Side-chain swaps in a minibinder designed against NblA

The target was the phycobilisome degradation protein NblA from Cyanophyceae: MKLIREVVKQALNTGYLTLEAEDSLRNMLRHKYETEDFEAFIQLQQAAMTGDVKQESRERALVQSY

The starting design was an 88-residue minibinder: SNEKIDEKMTFKEALKTLKELIQDPEATKEELLEVLKILFKNSQEAMEENDPEIKKLIREVKKIIEEKKEESLGIFVDTVLNDVLEEN

Backbone model:
Amino acid sequence: MKLIREVVKQALNTGYLTLEAEDSLRNMLRHKYETEDFEAFIQLQQAAMTGDVKQESRERALVQSY
Amino acid sequence: SNEKIDEKMTFKEALKTLKELIQDPEATKEELLEVLKILFKNSQEAMEENDPEIKKLIREVKKIIEEKKEESLGIFVDTVLNDVLEEN
């Protein structure tokens, strides 16, 4: 079981949140976490809002039909 | 938006605010992030409450996010909000 902060660090470094990482985050959010893990998740969300991190599950699902 | 974001908001109140912010072209990223922090901090309690109004609000927010193609909120939706929605 990885910590939220470790999953976030990897996603920030690569620019991508993988399917595996996303599933790990969902599982970890059901358990007790530290303040540092909360802060790391917020950094991840900020990076997504600035376009610095993309979500593999949504990038592959994007379909252009027009 | 001139809407006040109060850190004492409940999860439900923060969801209502999020719903307004994602539809407001004047909303800032800072306002959005503050509401997401409140939702995150209270998500485990919300999962335990199993409140049908919270689940309804989450579905409404997800629909708006999808309609607007707000991919920047996808992580929050797919992790935090979906966990609250799916917990019985």

The site was largely helical. The target's Leu29, Phe38, Phe41, Ile42 and Met49 formed a nonpolar surface, bordered by its Glu22, Arg26, Arg30, Gln55 and Arg58, and the binder approached with helices 2 and 4. Every structure and binding outcome here was computed, and none was measured. Each round made one or more swaps in the incumbent, the best design up to that point.

In round 1, predicted engagement of the target waned sharply with Phe40Arg. The binder's Phe40, on helix 2, had rested against the target's Leu29, Tyr33, Phe38 and Phe41. Arginine kept these neighbours and added hydrogen bonds, but the binder's Gln44 lost both of its bonds to the target backbone. Burying a charge in such a nonpolar place probably cost more than the new bonds repaid.

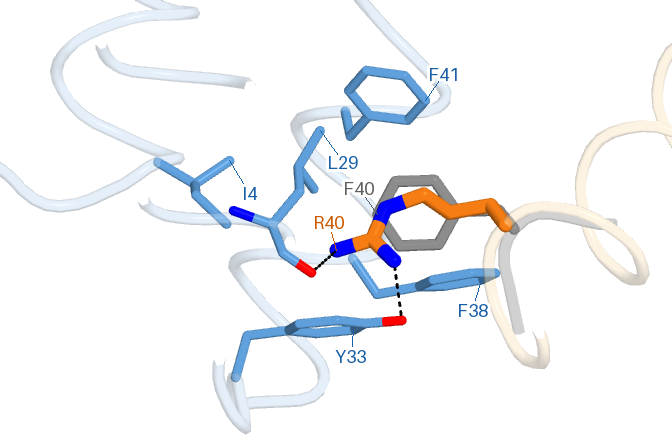
Phe40Arg, with the old side chain gray, the new one orange, and target residues including Leu29, Tyr33, Phe38 and Phe41 blue. Here and below, any dashes link polar atoms that lie close in one sampled model; the discussion ignores those that don't recur across predictions.

Round 2 tested Leu36Phe/Ser72His/Asp78Arg, and modelled binding was greatly diminished. The original side chains had met the target at Gln45, Met49 and Arg58 respectively, while the variant could not be placed reliably. Charge reversal beside the target's Arg58 was a plausible cause, though the added bulk of the other swaps may have contributed.

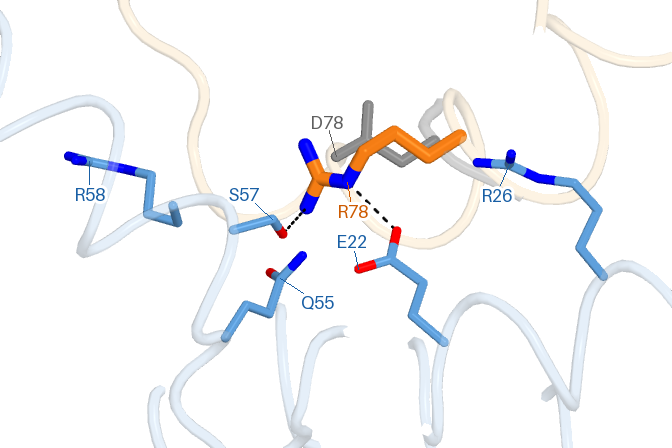
Asp78Arg near the target's Glu22, Arg26, Gln55 and Arg58.

For Asp78Ala alone, in round 3, the computed verdict was strongly unfavorable. The binder's Asp78, on helix 4, had made a salt bridge to the target's Arg58 and a hydrogen bond to its Gln55. Alanine could supply neither, and no dependable pose emerged. Those links apparently outweighed any repulsion from the target's nearby Glu22.

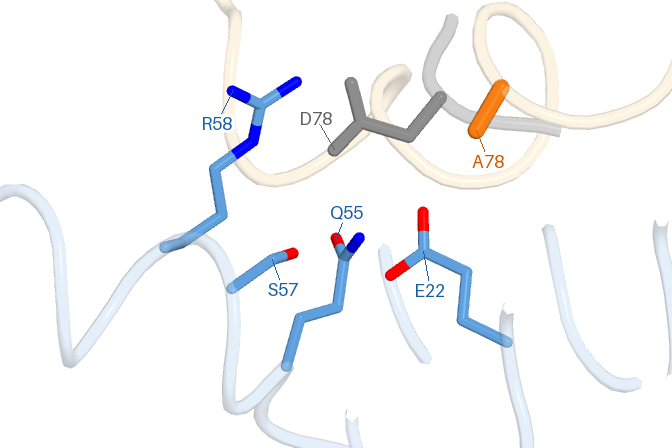
Asp78Ala with the target's Glu22, Gln55, Ser57 and Arg58.

The binder bearing Phe40Tyr/Ile75Ser/Phe76Tyr, in round 4, was predicted to fall far short of the incumbent. Its Ile75, on helix 4, had nestled among the target's Leu17, Phe41, Leu44 and Gln55. The variant sat differently, with Ser75 hydrogen bonded to the target's Gln46 and Tyr76 to the target's Glu39, while helix 2 lost packing at position 40 and elsewhere. No single swap could be blamed.

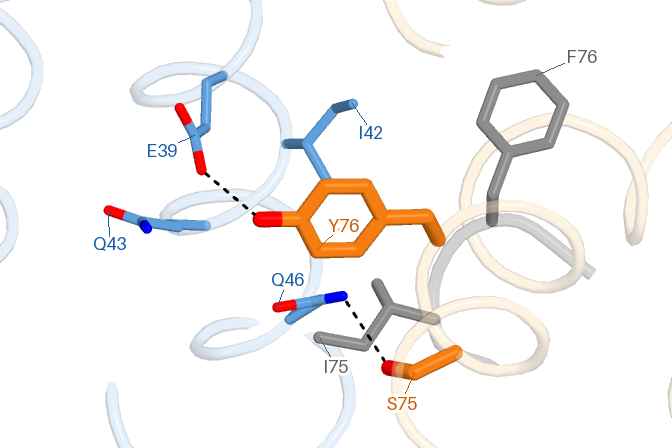
Ile75Ser and Phe76Tyr by the target's Glu39, Ile42, Gln43 and Gln46, with the old binder laid onto the new pose.

With Asn82Glu, in round 5, the binder was expected to associate more readily than the incumbent, and the swap was carried forward. On helix 4, Asn82 had lacked a steady partner, whereas glutamate lay against the target's Arg26. An acid may have suited this arginine-rich edge, although the modelled contact was packing rather than a salt bridge.

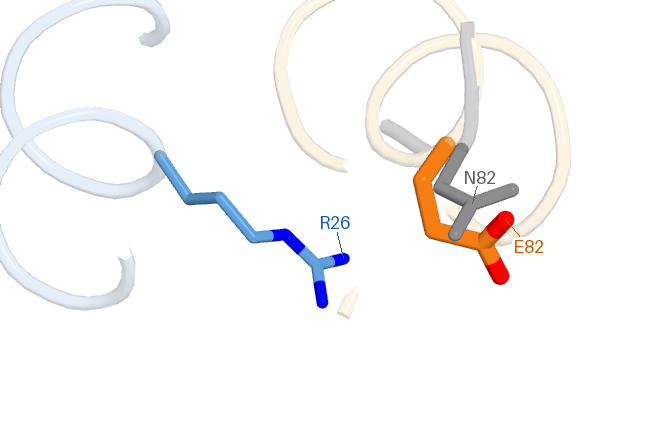
Asn82Glu beside the target's Arg26.

Round 6, Phe40Leu, brought a gain in predicted affinity and became the incumbent. Leucine gave up the target's Leu29 and Tyr33, kept its Phe38 and Phe41, and reached its Ile42. The binder's Leu73, Gly74 and Ile75 also gained contacts, suggesting that the smaller side chain let helix 4 settle more closely.

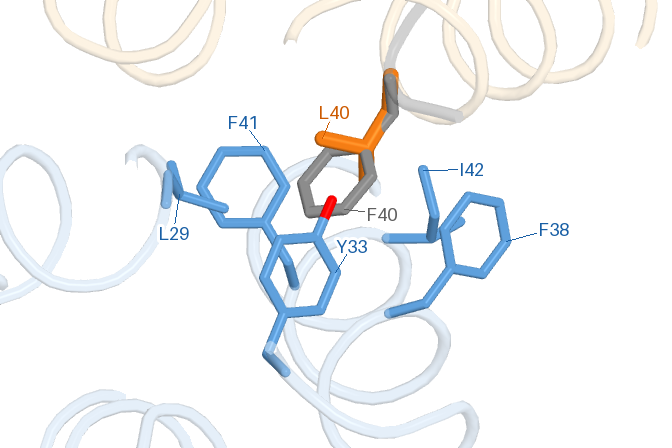
Phe40Leu among the target's Leu29, Tyr33, Phe38, Phe41 and Ile42.

In round 7, modelled engagement fell steeply with Ile75Ser. Isoleucine had filled a niche lined by the target's Leu17, Phe41, Leu44 and Ala48, and with serine the binder found no convincing placement. A small polar side chain presumably left that space unfilled, which may also account for part of round 4.

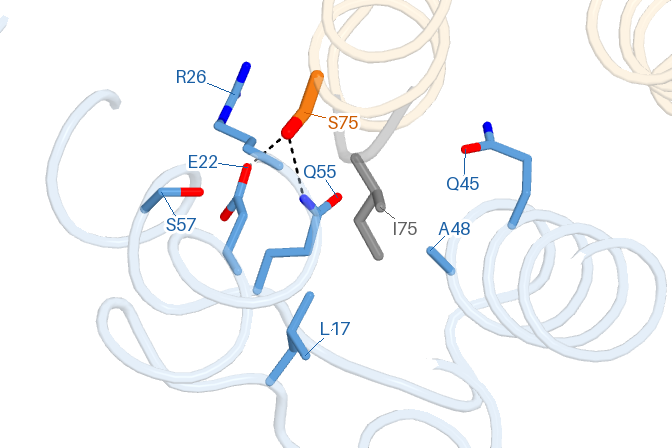
Ile75Ser with target residues including Leu17, Gln45, Ala48 and Gln55.

Round 8 tested Pro52Glu, and predicted binding was essentially preserved. Neither residue at this helix 3 position held a steady contact with the target. The binder's Glu82 left the target's Arg26 at no evident cost, and the incumbent stayed.

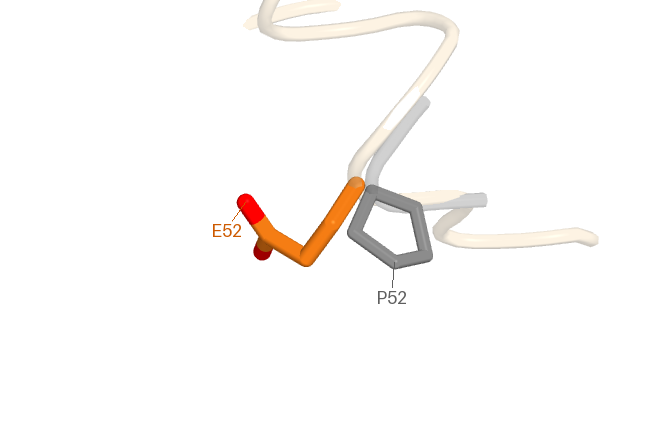
Pro52Glu, with no target residue close enough to be drawn.

For Glu70Leu/Glu82Asn/Glu87Ser, in round 9, the computed verdict was favorable, and all three swaps were kept, undoing round 5. Binder positions 70 and 87 lay in loops, without steady target contacts before or after. Position 82 lost its packing against the target's Arg26, while the backbone of the binder's Asp78 regained a hydrogen bond to that arginine. Three negative charges were gone, but the contacts did not explain the gain or single out a swap.

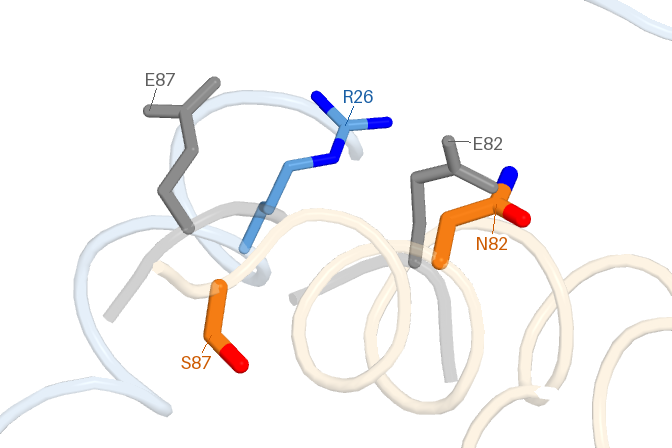
Glu82Asn and Glu87Ser with the target's Arg26.

The binder bearing Thr79Leu, in round 10, was predicted to perform like the incumbent and was not kept. Threonine on helix 4 had only grazed the target, whereas leucine pressed against the target's Glu22, Leu25, Arg26 and Phe41. The binder's Asp78 and Asp83 each lost a contact with that arginine, perhaps cancelling the benefit.

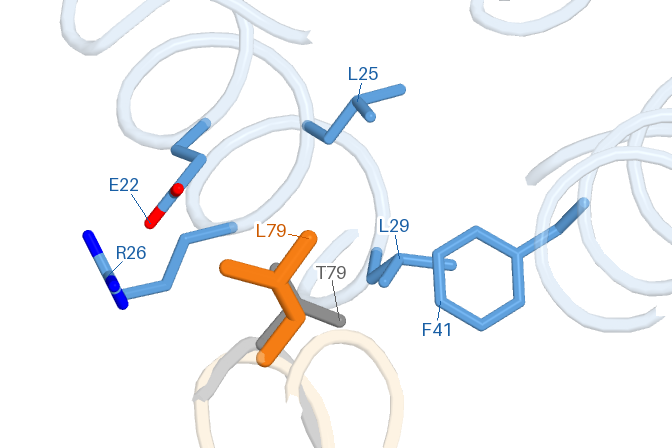
Thr79Leu among the target's Glu22, Leu25, Arg26, Leu29 and Phe41.

With Lys41Ile, in round 11, the binder was expected to associate about as readily as the incumbent, which remained. Both side chains leaned from helix 2 onto the target's Phe38, so the carbon stretch of lysine probably supplied all the packing needed.

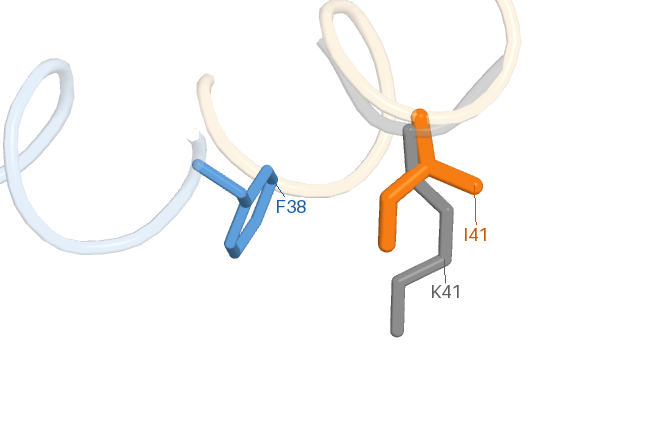
Lys41Ile next to the target's Phe38.

Round 12, Ser72Met, gave near parity in predicted affinity and was set aside. Either residue on helix 4 touched the target's Met49 and used its own backbone to hydrogen bond with the target's Gln45. The longer side chain found no new partner, and the binder's Leu73 lost touch with the target's Met49.

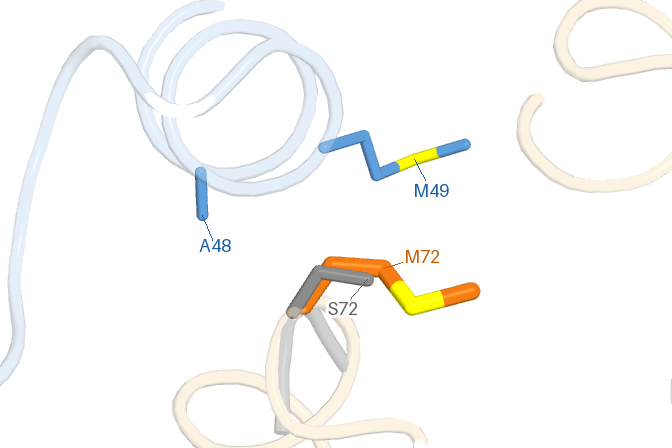
Ser72Met by the target's Ala48 and Met49.

In round 13, modelled engagement persisted almost unchanged with Asp83Leu, leaving the incumbent in place. Aspartate on helix 4 had formed a salt bridge with the target's Arg30 and touched its Arg26. Leucine lay against both arginines and the target's Leu29, so packing may have compensated for the lost charge pair.

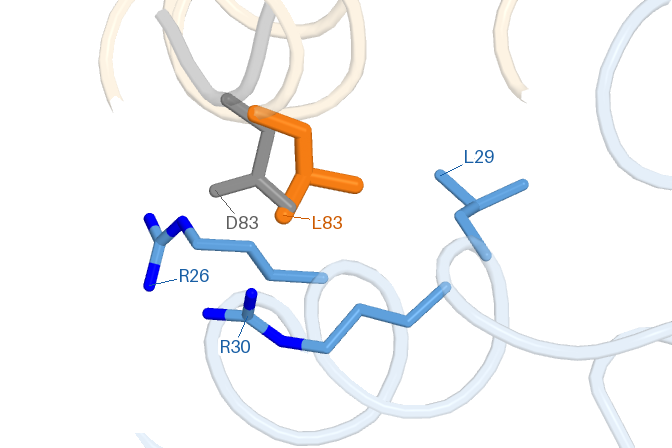
Asp83Leu with the target's Arg26, Leu29 and Arg30.

Round 14 tested Ile75Ala/Val77Leu/Asp78Pro, and predicted binding was severely diminished. No trustworthy pose remained. The binder's Val77 had merely brushed the target's Arg58, but the other swaps removed the nonpolar bulk of Ile75 and the polar links of Asp78, and put proline into a helix. The result agreed with rounds 3 and 7 without separating these effects.

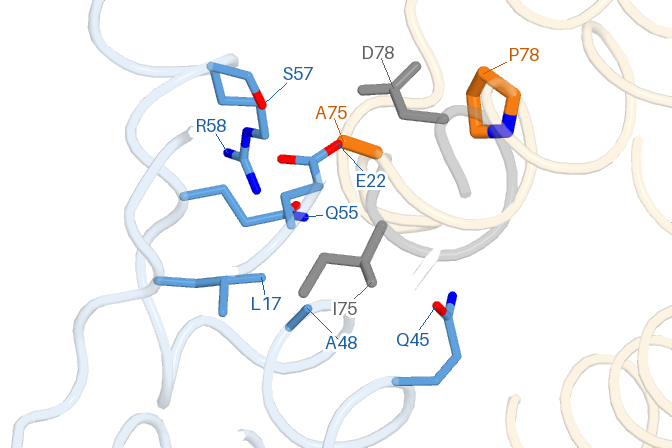
Ile75Ala and Asp78Pro near target residues including Leu17, Glu22, Gln55 and Arg58.

For Asp83Pro, in round 15, the computed verdict was neutral, and the swap was dropped. Proline still touched the target's Arg26, but the salt bridge to its Arg30 disappeared, as did the one between the binder's Glu71 and the target's Arg58. Neither pair seemed essential, and proline may have been tolerated because it sat late in helix 4.

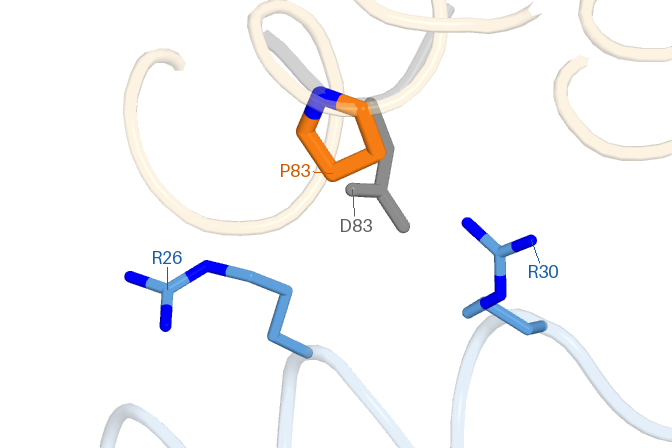
Asp83Pro beside the target's Arg26 and Arg30.

The binder bearing Leu40Phe, in round 16, was predicted to underperform the incumbent by a wide margin. The restored ring again reached the target's Leu29 and Tyr33 and let go of its Ile42, while the binder's Leu73 and Asp78 each lost a contact. As round 6 had suggested, a bulky residue here appeared to compromise the fit elsewhere.

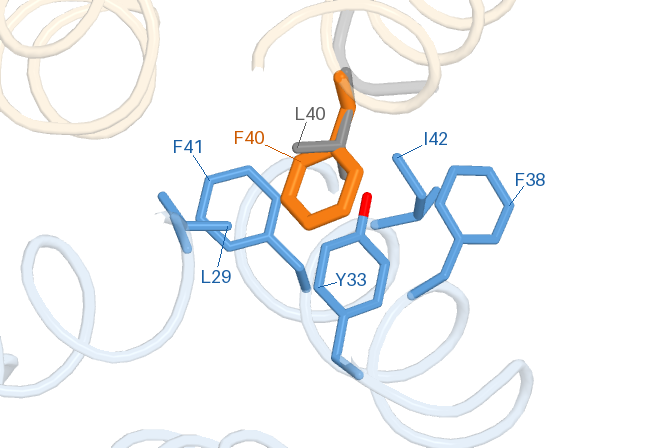
Leu40Phe among the target's Leu29, Tyr33, Phe38, Phe41 and Ile42.

With Leu40Ile, in round 17, the binder was expected to associate less readily than the incumbent. Isoleucine held the target's Phe38 and Phe41 but missed its Ile42, and the binder's Leu73 and Phe76 lost packing too. The two side chains are the same size, so branching nearer the backbone probably made the difference.

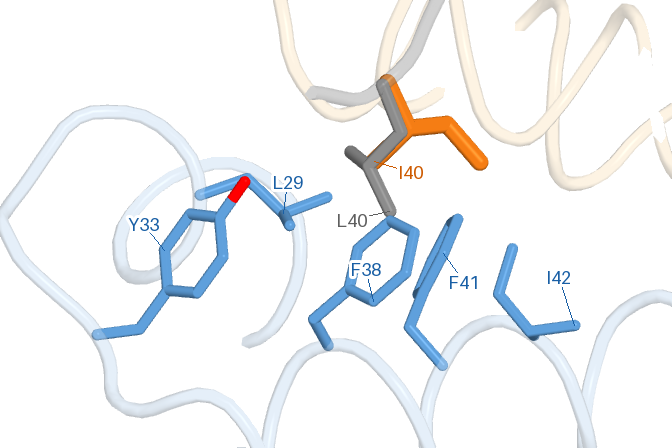
Leu40Ile with target residues including Phe38, Phe41 and Ile42.

Round 18, Lys29Glu, left predicted affinity about level and was not adopted. Lysine on helix 2 had rested on the target's Met49 and Thr50, whereas glutamate kept the methionine contact and hydrogen bonded to the target's Gln46. The sign of the charge seemed to matter little here.

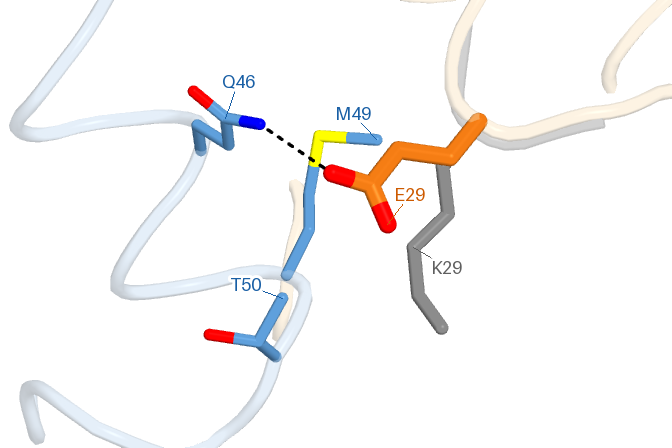
Lys29Glu by the target's Gln46, Met49 and Thr50.

The best design came from round 9, differed from the start by Phe40Leu/Glu70Leu/Glu87Ser, and was predicted to bind far better, with a confidently modelled interface: SNEKIDEKMTFKEALKTLKELIQDPEATKEELLEVLKILLKNSQEAMEENDPEIKKLIREVKKIIEEKKLESLGIFVDTVLNDVLESN

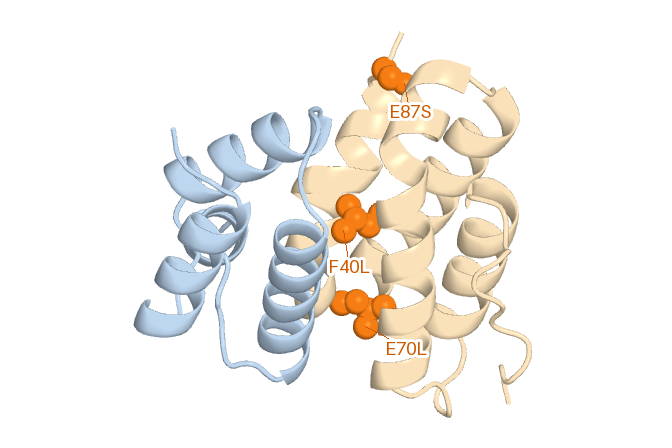
The whole final complex, with the target pale blue, the binder pale orange and the side chains that differ from the start as orange spheres.

The predictions favored a binder anchored at positions 40, 75 and 78. Position 40 did best with leucine against the target's Phe38, Phe41 and Ile42, ahead of isoleucine and phenylalanine. Position 75 called for a substantial nonpolar side chain, here isoleucine, among the target's Leu17, Phe41 and Leu44. Position 78 favored aspartate, paired with the target's Gln55 and Arg58.

Binder positions 29, 41, 52, 72, 79 and 83 tolerated the swaps tried, and extra nonpolar contact at 79 or 83 brought no predicted gain. Leu70 and Ser87 were supported only as parts of a combined change. The predictions argued against arginine or phenylalanine at 40, a small polar residue at 75, and removing the acid at 78.